The target is translation initiation factor IF-3 from Acinetobacter baumannii. Its modelled binding site combines an acidic patch, a helix bearing aromatic and aliphatic side chains, and a cluster of basic residues on strands and loops.

Target sequence: MKQPDRNQQQGAKSNRPAINDEIRAKEVRLVGADGEQKGIVSLNEALRAAEDADLDLVEIVANAEPPVCKIMDYNKHLFDLKQKQKDAKKKQHQVQVKEIKLRPATDVGDYQVKLRAILKFLEEGNKVKITLRFRGREMAHQQLGLAQLQKIEADVAELGVVEQAPKMEGRQMGMLLGPKKKK

The starting design, a helical minibinder of 93 residues: DPRLRRAKRELDELYDLADRYFRRLFRRLRRRGASRRALAAATRAYDRYEDIMEDLEDYLNAMDDLDAETRDAMLRLIFYKIRIYRRRFRRPS

Every effect described here rests on an interface score from a model that predicts structures, so structures and outcomes alike are computed, not measured.

## Variant 1: K81R

Binder Lys81, in helix 3, forms salt bridges with target Asp56 and Asp73 and a hydrogen bond with Asn75. What happens when arginine takes its place?

The variant is superior by the score and becomes the running best. Arg81 keeps the bridge to target Asp56, but trades its other partners for packing against Asp54 and Leu55 and a hydrogen bond to the Leu55 backbone. Its broad guanidinium group probably suits a spot that offers both a carboxylate and a backbone oxygen.

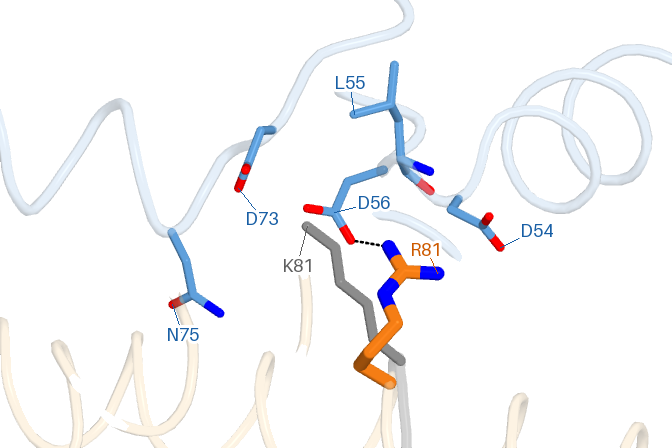
K81R, with the old side chain gray, the new one orange, and target Asp54, Leu55, Asp56, Asp73 and Asn75 blue. The close-ups each come from a single predicted structure, whose polar contacts are dashed; the discussion ignores those that don't recur across predictions.

## Variant 2: A18K and L66F

Binder Ala18, in helix 1, has no lasting target contact, while Leu66, in a loop, rests against target Lys82. How do A18K and L66F fare together?

The pair is predicted to be neutral and is not kept. Lys18 finds no steady partner. Phe66 touches target Phe79 as well as Lys82, but binder Ala62 loses Phe79, so one contact may simply replace another.

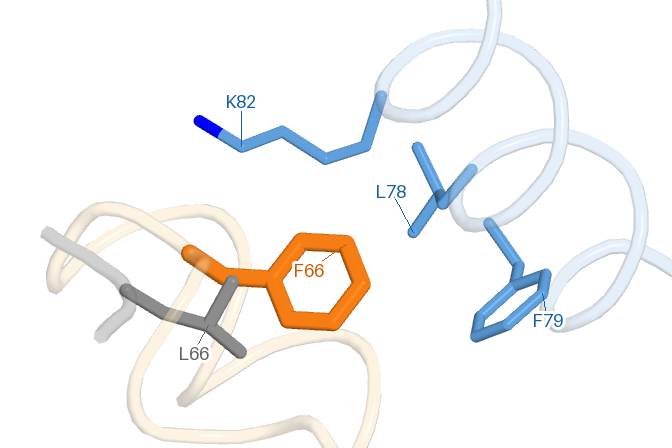
L66F beside target Leu78, Phe79 and Lys82.

## Variant 3: L66F

With binder Leu66 still lying against target Lys82, what does L66F do alone?

The predicted effect is negligible, and the running best stands. The ring again reaches target Phe79 while binder Ala62 loses it, and binder Asp67 gives up its salt bridge to target Lys82. Gains and losses appear to cancel.

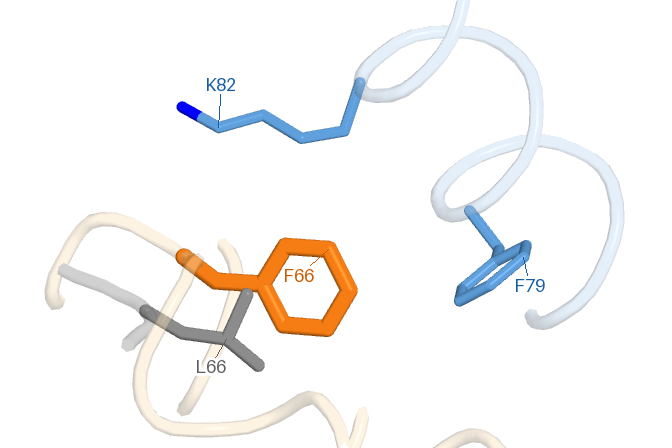
L66F with target Phe79 and Lys82.

## Variant 4: L77A

Binder Leu77, in helix 3, packs against target Ile19, Tyr74 and Asn75. What follows from shortening it to alanine?

L77A is predicted to be beneficial and is carried forward. Ala77 only grazes those residues and target Asp56, but binder Ile78 now meets target Asn75, and binder Arg88 pairs with target Glu51. A smaller side chain may let the helix settle more favorably, outweighing the lost packing.

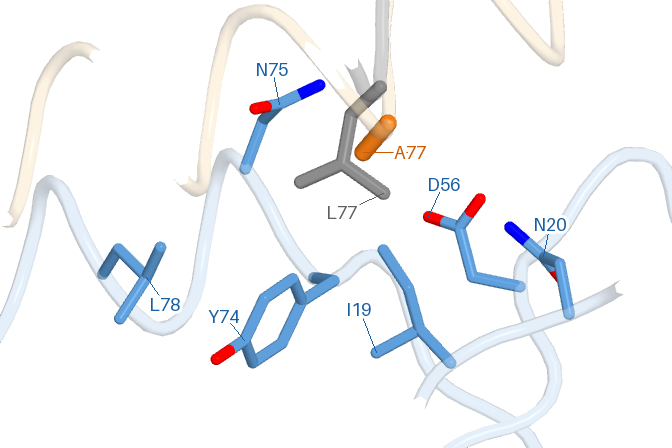
L77A among target Ile19, Asn20, Asp56, Tyr74, Asn75 and Leu78.

## Variant 5: Y15W and Y59Q

Binder Tyr15, in helix 1, leans on target Arg171. Binder Tyr59, in helix 2, lies across target Asn75, Lys76 and Phe79 and hydrogen-bonds to the Lys76 backbone. What is the effect of Y15W with Y59Q?

This variant is inferior by the score and is dropped. Trp15 retains target Arg171, while Gln59 bonds to target Asn75 and touches Phe79 but loses Lys76. The missing tyrosine ring and hydroxyl are a plausible cause, although neither mutation is tested alone.

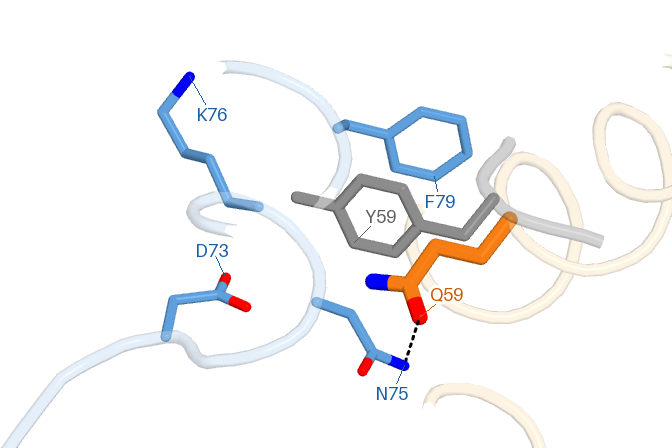
Y59Q near target Asp73, Asn75, Lys76 and Phe79.

## Variant 6: L17E

Binder Leu17, in helix 1, makes no consistent contact with the target. Does glutamate there matter?

The mutation is predicted to be neutral and is left behind. Glu17 also lacks a partner, as expected for a position outside the interface.

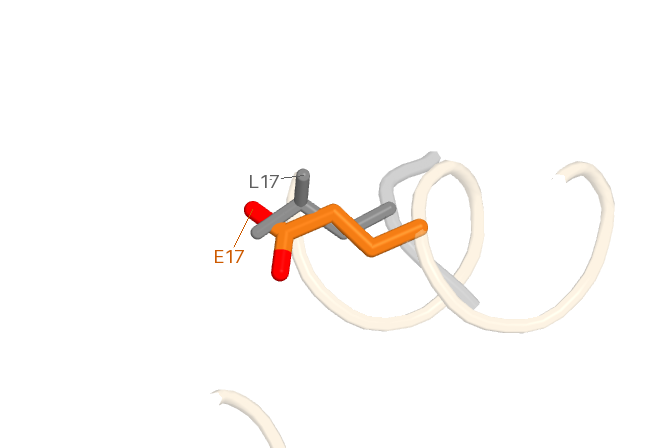
L17E, with no target residue near enough to draw.

## Variant 7: D65E and A77L

Binder Asp65, at the end of helix 2, brushes target Lys86, and binder Ala77 lightly touches target Ile19, Asp56, Tyr74 and Asn75. What if D65E and A77L enlarge both?

The predicted effect is negative, so neither is kept. Glu65 forms a salt bridge with target Lys86 and Leu77 recovers its earlier packing, but binder Ile78 loses target Asn75. Given variant 4, the restored leucine is the likelier cause.

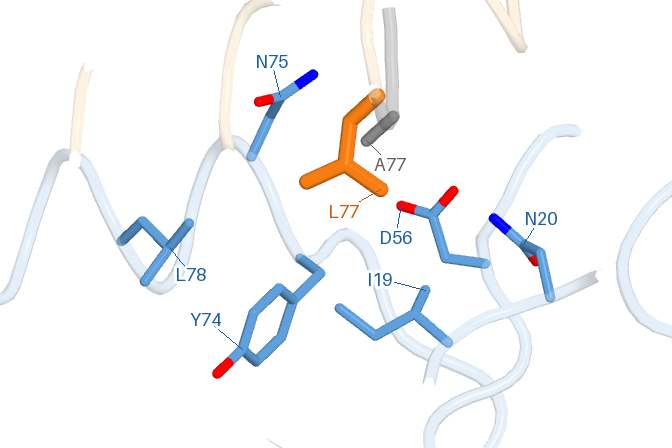
A77L among target Ile19, Asn20, Asp56, Tyr74, Asn75 and Leu78.

## Variant 8: A38T and L66F

Binder Ala38, in helix 2, has no stable target partner, and Leu66 contacts target Lys82. How does the design respond to A38T with L66F?

The result is slightly superior by the score, and both mutations join the running best. Thr38 makes no steady contact, while Phe66 spans target Phe79 and Lys82, this time without binder Ala62 losing Phe79. L66F was neutral before Ala77 was present, so the small gain could reflect that new context, Thr38, or both.

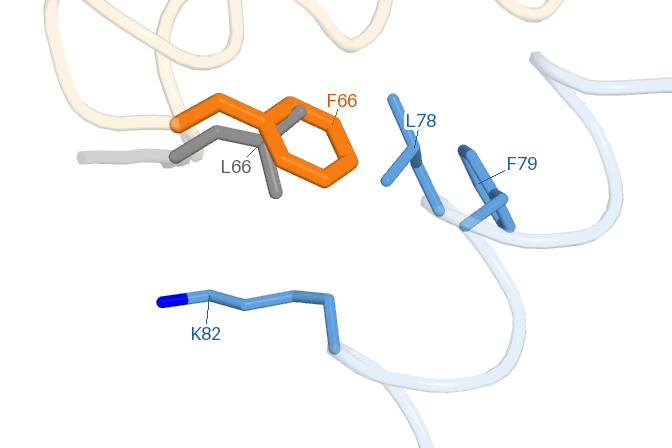
L66F next to target Leu78, Phe79 and Lys82.

## Variant 9: A62F

Binder Ala62, in helix 2, sits against target Phe79. What does a phenylalanine do here?

A62F is predicted to be deleterious, and alanine stays. Phe62 touches target Phe79 and Glu99, but farther along the helix binder Asp47 loses its salt bridges to target Arg135 and Arg137. The bulky ring may shift how helix 2 lies on the target.

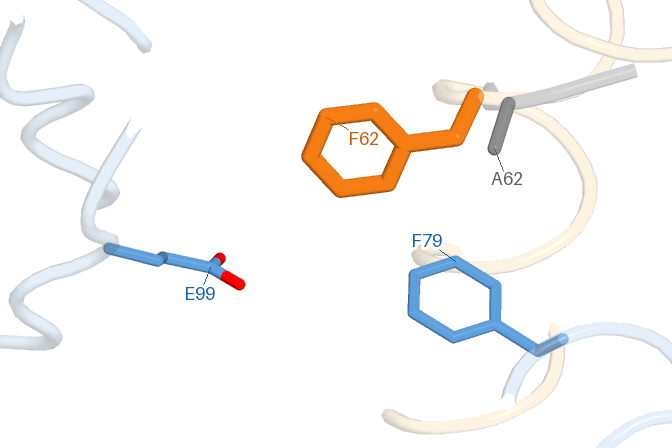
A62F with target Phe79 and Glu99.

## Variant 10: E69D

Binder Glu69, early in helix 3, touches and hydrogen-bonds to target Ser14. What comes of shortening it to aspartate?

The predicted effect is slightly positive, making this the running best. Asp69 forms a salt bridge with target Arg16 instead. Exchanging a neutral partner for a charged one may account for the modest gain.

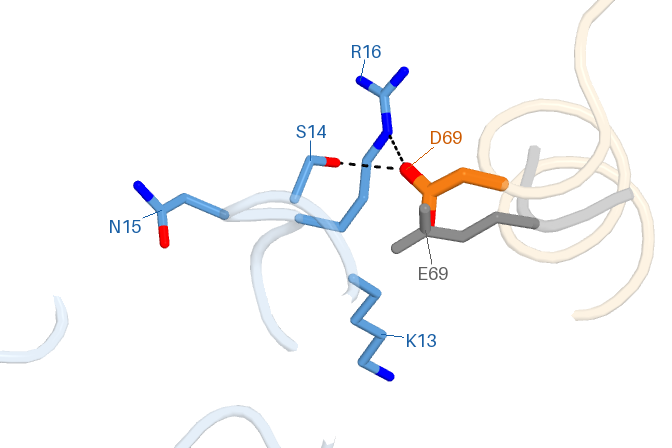
E69D beside target Lys13, Ser14, Asn15 and Arg16.

## Variant 11: Y59D and D69E

Binder Tyr59 now hydrogen-bonds to target Asp73 besides contacting Asn75, Lys76 and Phe79, and binder Asp69 pairs with target Arg16. Where do Y59D and D69E lead?

By the score this variant is far inferior, and it is discarded. Asp59 bonds to target Asn75 but loses the ring's packing and brings negative charge close to target Asp73. Glu69 moves from target Arg16 to Lys13 and Ser14. Since the difference at position 69 was slight before, lost packing and repulsion at 59 probably dominate.

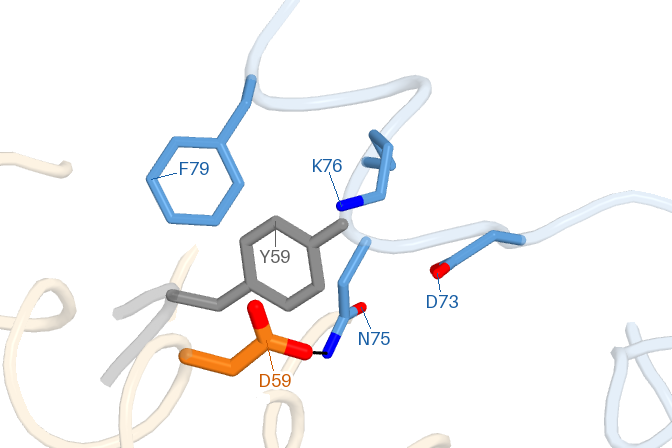
Y59D near target Asp73, Asn75, Lys76 and Phe79.

## Variant 12: D65E

The backbone of binder Asp65 hydrogen-bonds to target Lys82. What does D65E do by itself?

The variant is level with the running best by the score and is not adopted. Glu65 keeps that bond and adds a salt bridge to target Lys86, which may be worth little if water competes for both charges. This result also supports leucine as the liability in variant 7.

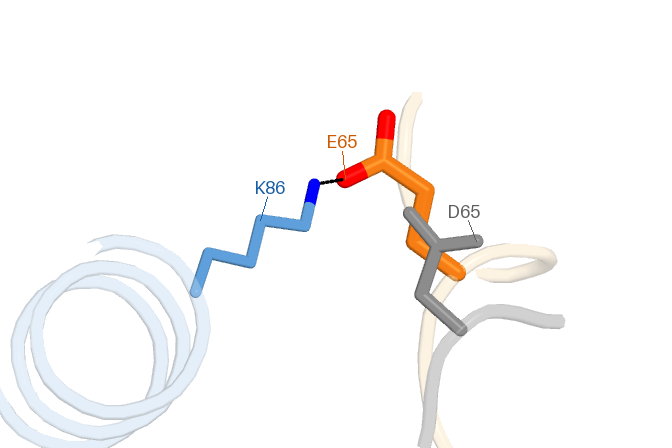
D65E with target Lys86.

## Variant 13: T70Q

Binder Thr70, in helix 3, hydrogen-bonds to target Arg16 and nestles against Leu78. How does glutamine compare?

Glutamine is inferior by the score, so threonine remains. Gln70 loses target Arg16 and scarcely reaches Leu78, while binder Asp51 and Glu54 lose their bridges to target Arg135. Threonine's compact pairing of hydroxyl and methyl seems better matched to one polar and one nonpolar neighbor.

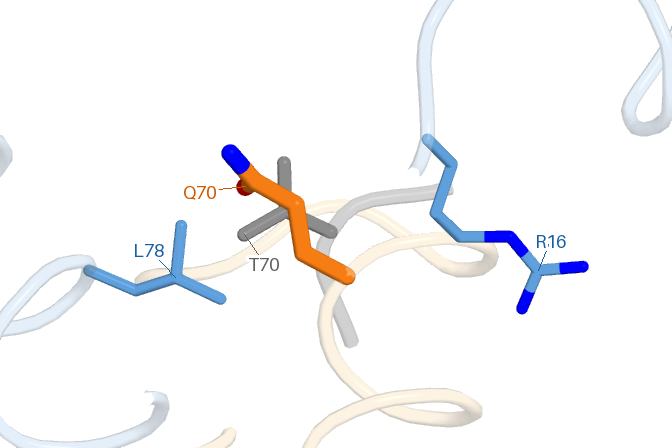
T70Q with target Arg16 and Leu78.

## Variant 14: D47V and E50Y

Binder Asp47 and Glu50, in helix 2, both touch target Arg135, and Asp47 forms a salt bridge with it. What results from D47V with E50Y?

The pair is predicted to be slightly deleterious and is not retained. Neither new residue holds a target contact, and binder Asp51 also loses its bridge to target Arg135. Removing acids opposite this basic loop is the likely cost, though the two mutations cannot be separated.

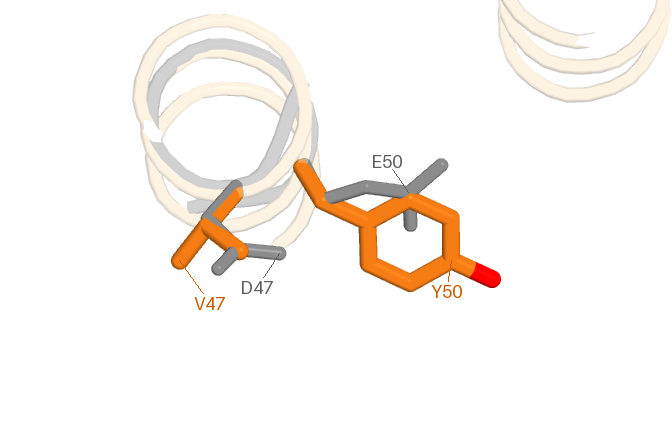
E50Y and D47V, with the old binder laid onto the new pose and no target residue close enough to draw.

## The resulting design

The overall best is variant 10, which carries A38T, L66F, E69D, L77A and K81R. It is far superior to the start by the score, and its interface is predicted with moderate confidence.

Its sequence: DPRLRRAKRELDELYDLADRYFRRLFRRLRRRGASRRTLAAATRAYDRYEDIMEDLEDYLNAMDDFDADTRDAMLRAIFYRIRIYRRRFRRPS

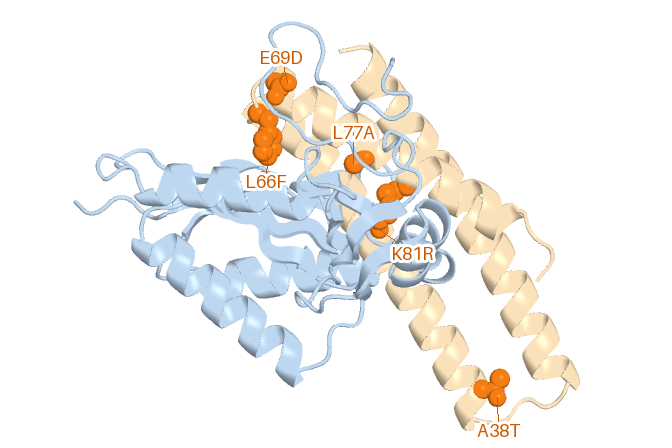
The final complex, with the target pale blue, the binder pale orange, and side chains that differ from the start as orange spheres.

## What this target wants

The predictions favor an interface carried by binder helices 2 and 3. Helix 3 meets the target's acidic patch (Glu51, Asp54 and Asp56) with arginines at 81 and 88. Helix 2 offers acids at 47, 51, 54 and 58 to target Lys101, Arg103, Arg133 and Arg135, although most of these pairings are not tested by mutation.

Along the target helix from Tyr74 to Lys82, the favored binder residues are tyrosine at 59, small side chains at 62 and 77, and threonine at 70. Phenylalanine is accommodated at 66, with no clear benefit alone. Aspartate at 69 has a slight edge over glutamate, apparently through target Arg16.

The predictions argue against bulk at binder positions 62 and 77 and glutamine at 70. On the evidence of paired mutations, they also disfavor replacing binder Tyr59, especially with an acid, and more mildly, removing the acids that face target Arg135.